How can a small helical protein cover a patch of strands and loops where oily side chains, charges and backbone polar groups lie side by side? Covering the oily parts is favorable, but any polar group stripped of water needs a new partner. That is the problem posed by this site on an archaeal lipoate–protein ligase. All structures and binding effects described here are computed, and none has been measured.

Target sequence: MHTQAMEKVEGGKLLVIKVDFGDKIEKVDITGDFFAHPEESIKEIEKRLAGIKKDFDEKEIAEELQKVIAEKGYQLIGLDAAAIARVLKKAVDQK

Starting design, an 83-residue minibinder: SREKKLEIAKKAVKEMSKADKSKRNYYKLFLELYEEMLKQDSEEKFIDLLEDMIGSMERFAERFEDEEIGKKIKEMVDELKNQ

Backbone model:
């Protein structure tokens, strides 16, 4: 399956998540009105999401991402772990 | 006019294509919005996308106000608002 979800978050900022998945997530592409530092941070988050089951628990994934962001010291402005997990769940739940 | 707005949006995408990797997310966003604007027959949907693009361009320009690319994007925002 190849799907996407788009959400306007706080301040009218767009978040777009594109996902390729079968029983598991294969590829995630996160784009949006946000800043991320270091520049590889978003790619590392995308890689971390690959391999999880498509029926993942949203809260659990948000908590795991928050731990990664904190542990690696990623600086995200206009994007957070909760928004990523929420929009990713929305994308995989589309028919 | 629609054509003039699309011309300015295209210029913004071209400038962003030259930007360093730290701005790649905004390049991808501007490109997606521009491509969606090209597809619209509906004036209402076109204006909605244009407002999204202007807002994103404004936030980019503010974040990078001390860089040449940020100043160029700000000029294009001003042009879009004057159309």
């Amino acid at each position: 399956m190849h799907t996407q979800a788009m959400e306007k978050v706080e301040g009218g900022k767009l978040l777009v998540i594109k996902v390729d998945f079968g029983d598991k997530i294969e590829k995630v592409d996160i784009t949006g009105d946000f800043f991320a530092h270091p520049e590889e941070s978003i790619k590392e988050i995308e890689k971390r999401l690959a391999g999880i089951k498509k029926d993942f628990d949203e809260k659990e994934i948000a908590e795991e991402l928050q731990k990664v962001i904190a542990e690696k010291g990623y600086q995200l402005i206009g994007l957070d772990a909760a928004a990523i997990a929420r929009v990713l769940k929305k994308a995989v739940d589309q028919k | 006019s629609r054509e003039k707005k699309l011309e300015i949006a295209k210029k913004a995408v071209k400038e962003m294509s030259k930007a360093d990797k730290s701005k790649r997310n905004y390049y991808k966003l501007f490109l997606e919005l521009y491509e969606e604007m090209l597809k619209q027959d509906s004036e209402e949907k076109f204006i909605d996308l244009l407002e999204d693009m202007i807002g994103s361009m404004e936030r980019f320009a503010e974040r990078f106000e001390d860089e040449e690319i940020g100043k160029k994007i700000k000029e294009m925002v001003d042009e879009l608002k004057n159309q």

Each trial changes the binder and is compared with the current lead, the best design up to that point, beginning with the starting design.

## Trial 1: Positions 29 and 56

Leu29, in the binder's second helix, rests on target Gly32 and Asp33. Ser56, in its third helix, hydrogen-bonds to that aspartate. What happens on changing Leu29 to Val and Ser56 to Val?

Result: A large predicted loss, with no reliable placement on the target. Valine is shorter than leucine and lacks serine's hydroxyl, so either change could be responsible.

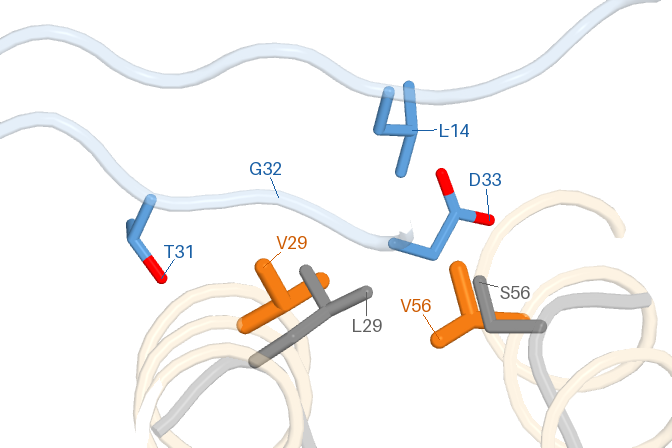
Leu29 to Val and Ser56 to Val near target Leu14, Thr31, Gly32 and Asp33, with old side chains gray, new ones orange and target residues blue. These views use one predicted model apiece and draw its polar contacts as dashes; the text follows the consensus of the predictions, so the two can differ.

## Trial 2: Position 21

Lys21 lies in a binder loop, against target Glu39. How does Lys21 to Phe fare?

Result: The prediction is a loss, and the binding position becomes uncertain. An oily ring may be a poorer neighbor for glutamate than a flexible, positive chain.

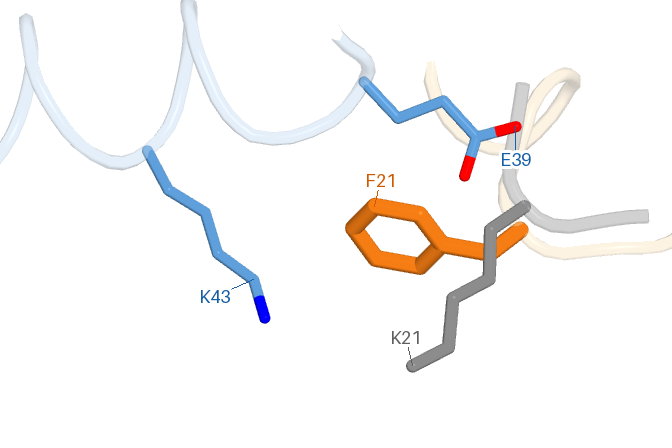
Lys21 to Phe beside target Glu39 and Lys43.

## Trial 3: Positions 26 and 47

Tyr26, in the second helix, hydrogen-bonds to target Asp33 and touches Asp33, Phe34 and Phe35. Ile47, in the third, has no lasting target contact. What follows from Tyr26 to His with Ile47 to Glu?

Result: A large predicted gain makes this the current lead. His26 touches only target Phe35, Glu47 stays out of contact, and binder Arg24 no longer sits near the like charge of target Lys43. A smaller ring may let the helix settle better, but neither change is tested alone.

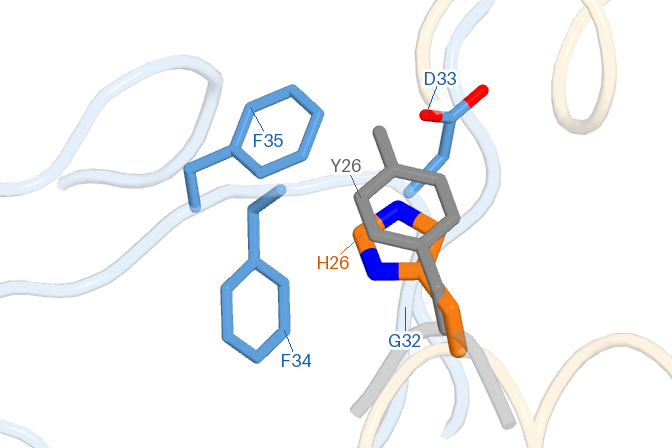
Tyr26 to His beside target Gly32, Asp33, Phe34 and Phe35.

## Trial 4: Position 63

Arg63, in the third helix, lies against target Phe35. What does Arg63 to Tyr do?

Result: This brings a predicted gain and is carried forward. Tyr63 keeps the Phe35 contact and hydrogen-bonds to target His37, so a ring with a polar tip probably suits both neighbors. Binder Lys28 and Leu29 now also rest on target Thr31 and Leu14, respectively, while binder Ser56 touches target Asp33 without its hydrogen bond.

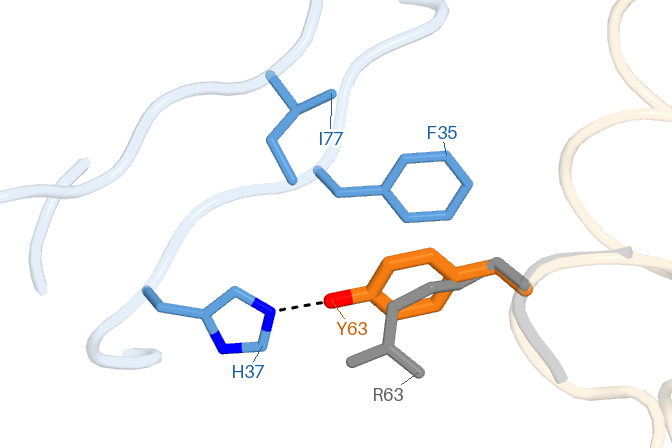
Arg63 to Tyr beside target Phe35, His37 and Ile77.

## Trial 5: Positions 26 and 63

Binder His26 and Tyr63 both touch target Phe35, and the tyrosine also bonds to target His37. How does the design respond to His26 to Phe and Tyr63 to Glu?

Result: The predicted loss is large, and no dependable complex emerges. Losing the tyrosine ring is a plausible cause, though the bulkier, nonpolar residue at 26 may contribute.

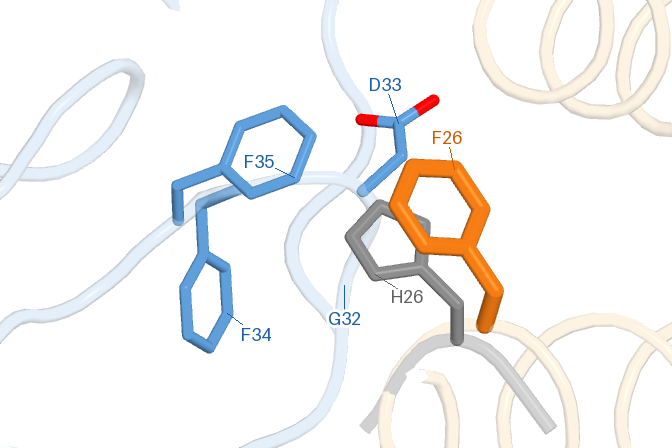
His26 to Phe near target Gly32, Asp33, Phe34 and Phe35.

## Trial 6: Positions 25 and 63

Asn25, in the second helix, hydrogen-bonds to the backbone of target Gly32 and Phe34 and nestles against Phe34. What if Asn25 to Trp accompanies Tyr63 to Met, at the contact with target Phe35 and His37?

Result: The model predicts a large loss and cannot place the binder with confidence. Tryptophan may crowd the target backbone, and methionine lacks tyrosine's ring and hydroxyl. Their effects cannot be separated.

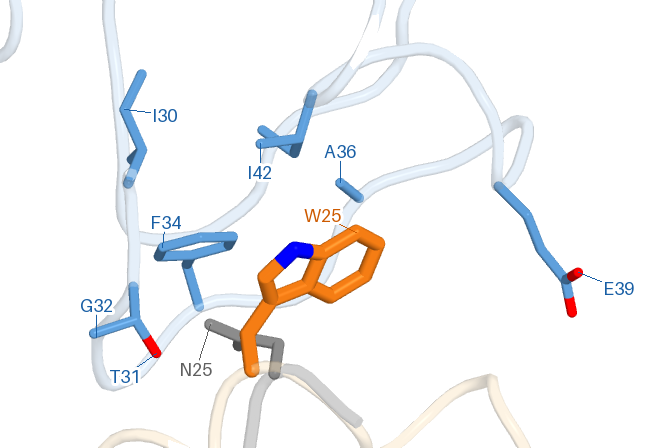
Asn25 to Trp among target Ile30, Thr31, Gly32, Phe34, Ala36, Glu39 and Ile42.

## Trial 7: Position 25

Leucine is close to asparagine in size but nonpolar. What does Asn25 to Leu do at the same stretch of target backbone?

Result: This single change gives a large predicted loss. Leu25 touches target Phe34 and Ile42 and makes a backbone hydrogen bond with target Thr31, but the bonds to Gly32 and Phe34 disappear. Oily contact apparently cannot replace an amide that satisfies those backbone groups.

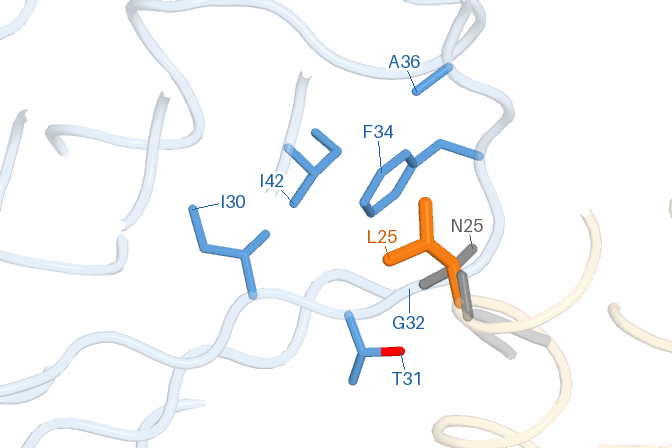
Asn25 to Leu among target Ile30, Thr31, Gly32, Phe34, Ala36 and Ile42.

## Trial 8: Positions 25 and 28

One helical turn from Asn25 and its backbone bonds, binder Lys28 forms a salt bridge with target Asp29, and both touches and hydrogen-bonds to target Thr31. What comes of Asn25 to Ser with Lys28 to Leu?

Result: The pair produces a large predicted loss. Ser25 keeps the bond to target Gly32 but not to Phe34, and Leu28 merely leans on target Thr31. The missing polar links probably matter at one or both positions.

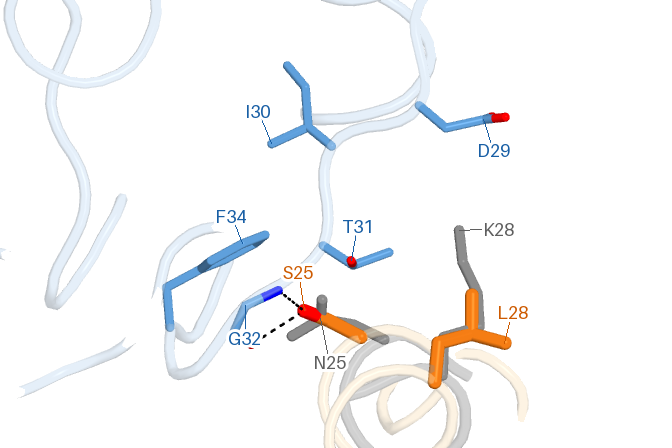
Asn25 to Ser and Lys28 to Leu near target Asp29, Ile30, Thr31, Gly32 and Phe34.

## Trial 9: Positions 59 and 63

Arg59, in the third helix, lies along target Lys13 and forms a salt bridge with target Asp33. Binder Tyr63 meets target Phe35 and His37. What is the effect of Arg59 to Asp and Tyr63 to Ser?

Result: A large loss is predicted, with no trustworthy docking. Aspartate would face a like charge, and serine is probably too short to stand in for the ring.

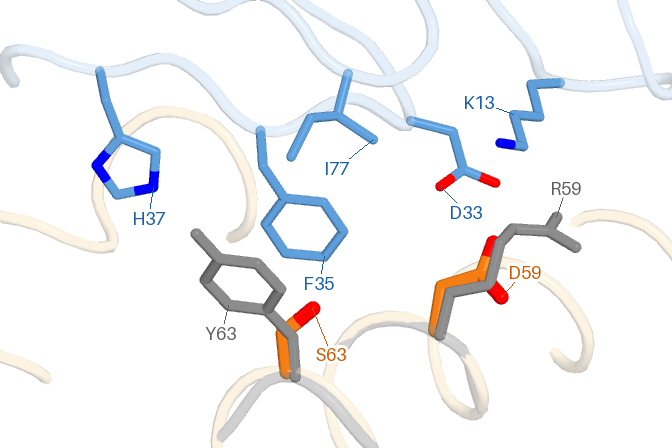
Arg59 to Asp and Tyr63 to Ser, overlaid on the earlier design's pose, near target Lys13, Asp33, Phe35, His37 and Ile77.

## Trial 10: Position 60

Phe60, in the third helix, only grazes target Phe35. How does Phe60 to Ile compare?

Result: It gives a predicted loss, although Ile60 makes fuller contact with Phe35. Binder Asp20 comes near the like charge of target Glu39. The local contacts do not explain the outcome, and the ring may help support the binder's own helices.

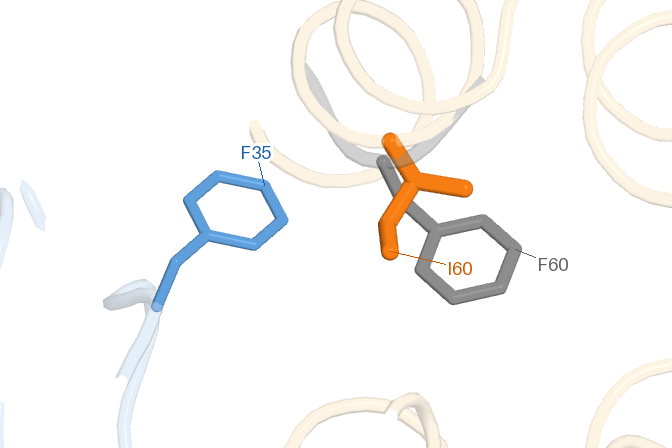
Phe60 to Ile beside target Phe35.

## Trial 11: Positions 32 and 59

Glu32, in the second helix, hydrogen-bonds to target Gln4, touches Met6 and pairs with Lys18. Binder Arg59 pairs with target Asp33. What happens with Glu32 to Leu and Arg59 to Ile?

Result: Together they yield a predicted loss. Leu32 only brushes target Gln4, Met6, Val16 and Lys18, while Ile59 rests on target Lys13, Asp33 and Phe35. Both salt bridges are gone, and either could matter.

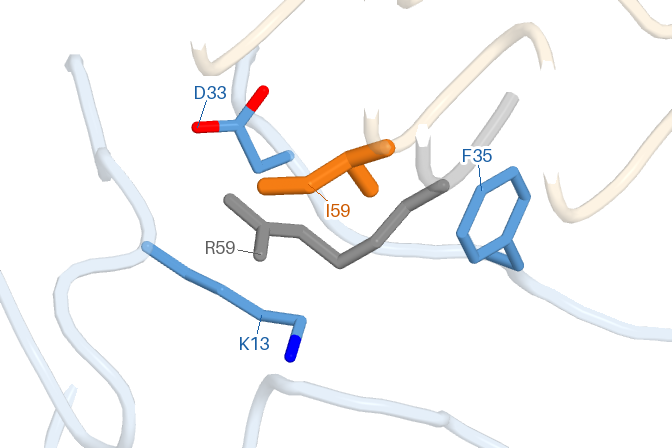
Arg59 to Ile near target Lys13, Asp33 and Phe35.

## Trial 12: Position 59

What does Arg59 to Ile do alone, at the contact with target Lys13 and Asp33?

Result: The outcome is again a predicted loss. Ile59 touches target Asp33 and Phe35 but cannot balance the aspartate's charge, which is the likely cost. This change could therefore account for the previous loss without any harm from Leu32.

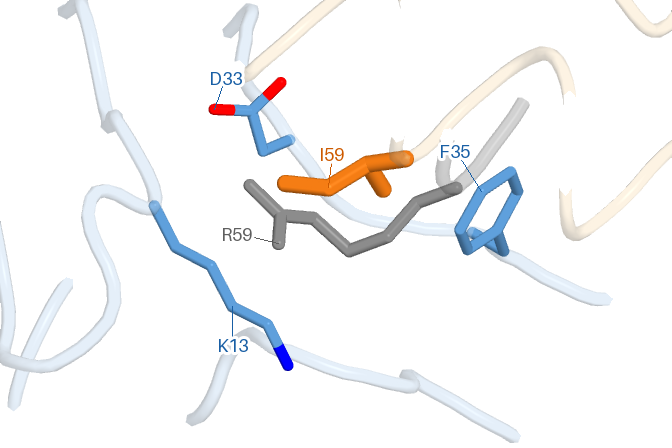
The single change Arg59 to Ile beside target Lys13, Asp33 and Phe35.

## Trial 13: Positions 28 and 33

In the second helix, Lys28 engages target Asp29 and Thr31, and Leu33 sits on target Leu14. How do Lys28 to Gly and Leu33 to Met fare?

Result: A predicted loss follows. Met33 preserves the Leu14 contact, whereas Gly28 hardly reaches Thr31. Glycine removes the salt bridge and tends to weaken helices, making it the likelier, though unproven, cause.

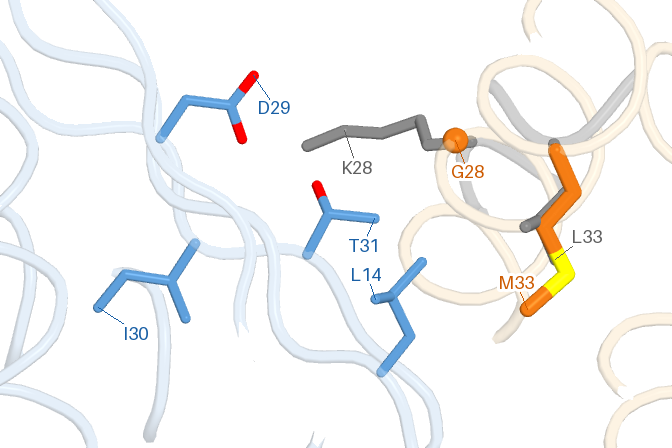
Lys28 to Gly and Leu33 to Met near target Leu14, Asp29, Ile30 and Thr31.

## Trial 14: Position 60

Binder Phe60 has just its light contact with target Phe35. What does a positive charge do here, with Phe60 to Lys?

Result: The predicted loss is large, despite a new salt bridge to target Asp33. Binder Lys28 loses its bond to target Thr31, and binder Glu32 leaves target Met6. A charge in place of the ring may disturb the packing of the helices.

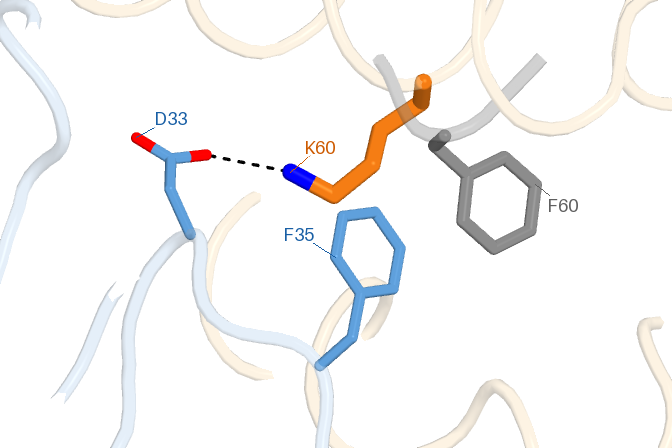
Phe60 to Lys near target Asp33 and Phe35.

## Trial 15: Positions 60 and 64

In the third helix, Phe60 skims target Phe35 and Phe64 sits against it. What follows from Phe60 to Tyr and Phe64 to Glu?

Result: The design shows a predicted loss. Tyr60 remains a marginal contact, and Glu64 makes no consistent one. Uncovering part of Phe35 is a likely reason, although the added hydroxyl at 60 may also cost something.

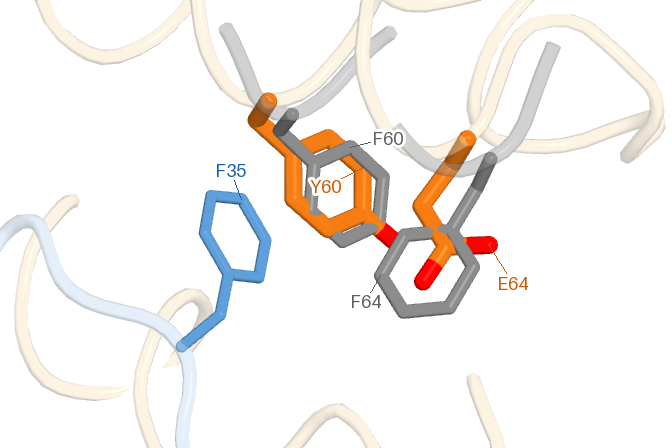
Phe60 to Tyr and Phe64 to Glu beside target Phe35.

## Trial 16: Position 59

Glutamine is polar but uncharged. How does Arg59 to Gln fare where the arginine meets target Lys13 and Asp33?

Result: It causes a large predicted loss. Gln59 touches and hydrogen-bonds to Lys13 but leaves Asp33 altogether. Isoleucine at least touched Asp33 and Phe35, which may explain its milder loss.

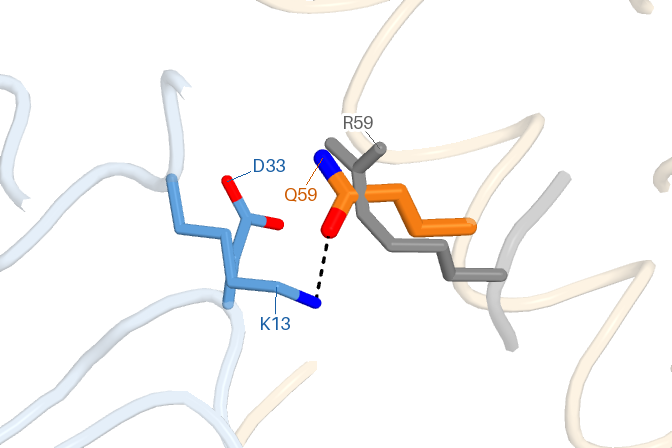
Arg59 to Gln near target Lys13 and Asp33.

## Trial 17: Positions 27 and 32

In the second helix, Tyr27 has no regular target contact, while Glu32 meets target Gln4, Met6 and Lys18. What do Tyr27 to Leu and Glu32 to Ile do?

Result: A predicted gain makes this the current lead. Ile32 gives up the polar links and settles on target Val16 and Thr31, while Leu27 stays out of contact. A branched, oily side chain plausibly fits these strands, but Leu27 could also help through the binder's fold.

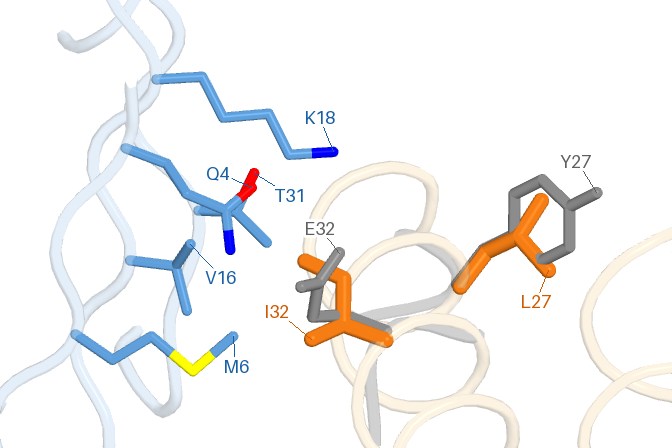
Glu32 to Ile and Tyr27 to Leu, with target Gln4, Met6, Val16, Lys18 and Thr31.

## Trial 18: Position 62

Glu62, in the third helix, has no persistent target contact. What does reversing its charge, Glu62 to Lys, do?

Result: Predicted binding is essentially unchanged, and the current lead stays. Lys62 also makes no lasting contact, so it probably faces solvent.

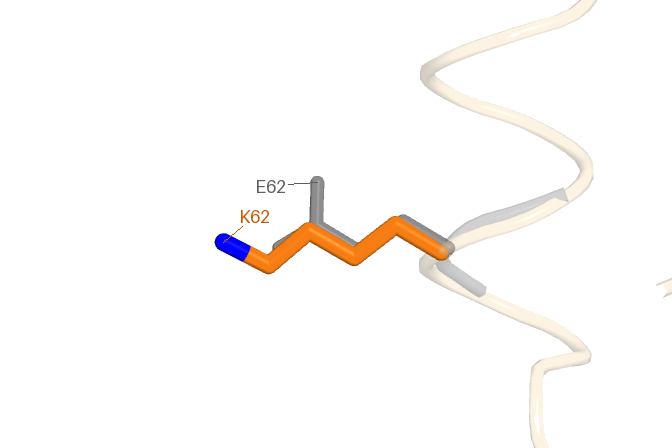
Glu62 to Lys, with no target residue close enough to be drawn.

## What the target wants

The best design comes from trial 17 and carries Tyr26 to His, Tyr27 to Leu, Glu32 to Ile, Ile47 to Glu and Arg63 to Tyr. It shows a large predicted gain over the start, with a confidently modelled interface.

Final sequence: SREKKLEIAKKAVKEMSKADKSKRNHLKLFLILYEEMLKQDSEEKFEDLLEDMIGSMERFAEYFEDEEIGKKIKEMVDELKNQ

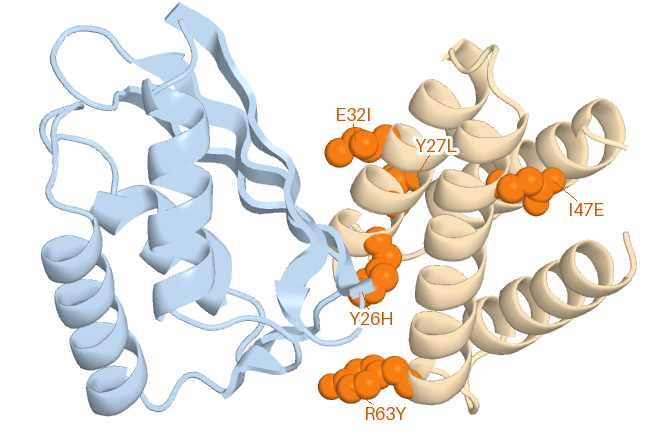
The final complex, with the target pale blue, the binder pale orange and side chains that differ from the start as orange spheres.

The predictions favor precise polar partners at the center of the site. Binder Asn25 supplies an amide for the backbone of target Gly32 and Phe34, and binder Arg59 supplies a long, positive side chain for target Asp33. Binder Lys28 and Asp52 pair with target Asp29 and Lys8, though neither is tested alone.

Around these, the predictions favor rings and oily side chains. Binder His26, Tyr63 and Phe64 gather around target Phe35, with the tyrosine also bonding to target His37. Binder Leu29 and Leu33 cover target Leu14, and binder Ile32 covers target Val16 and Thr31. Of the changes kept, only Tyr63 has a gain demonstrably its own.

The predictions argue against replacing the amide at 25, removing the positive charge at 59, putting phenylalanine at 21, or exchanging Phe60, however light its contact. An extra contact or salt bridge need not improve predicted binding when it displaces a side chain that already suits its surroundings.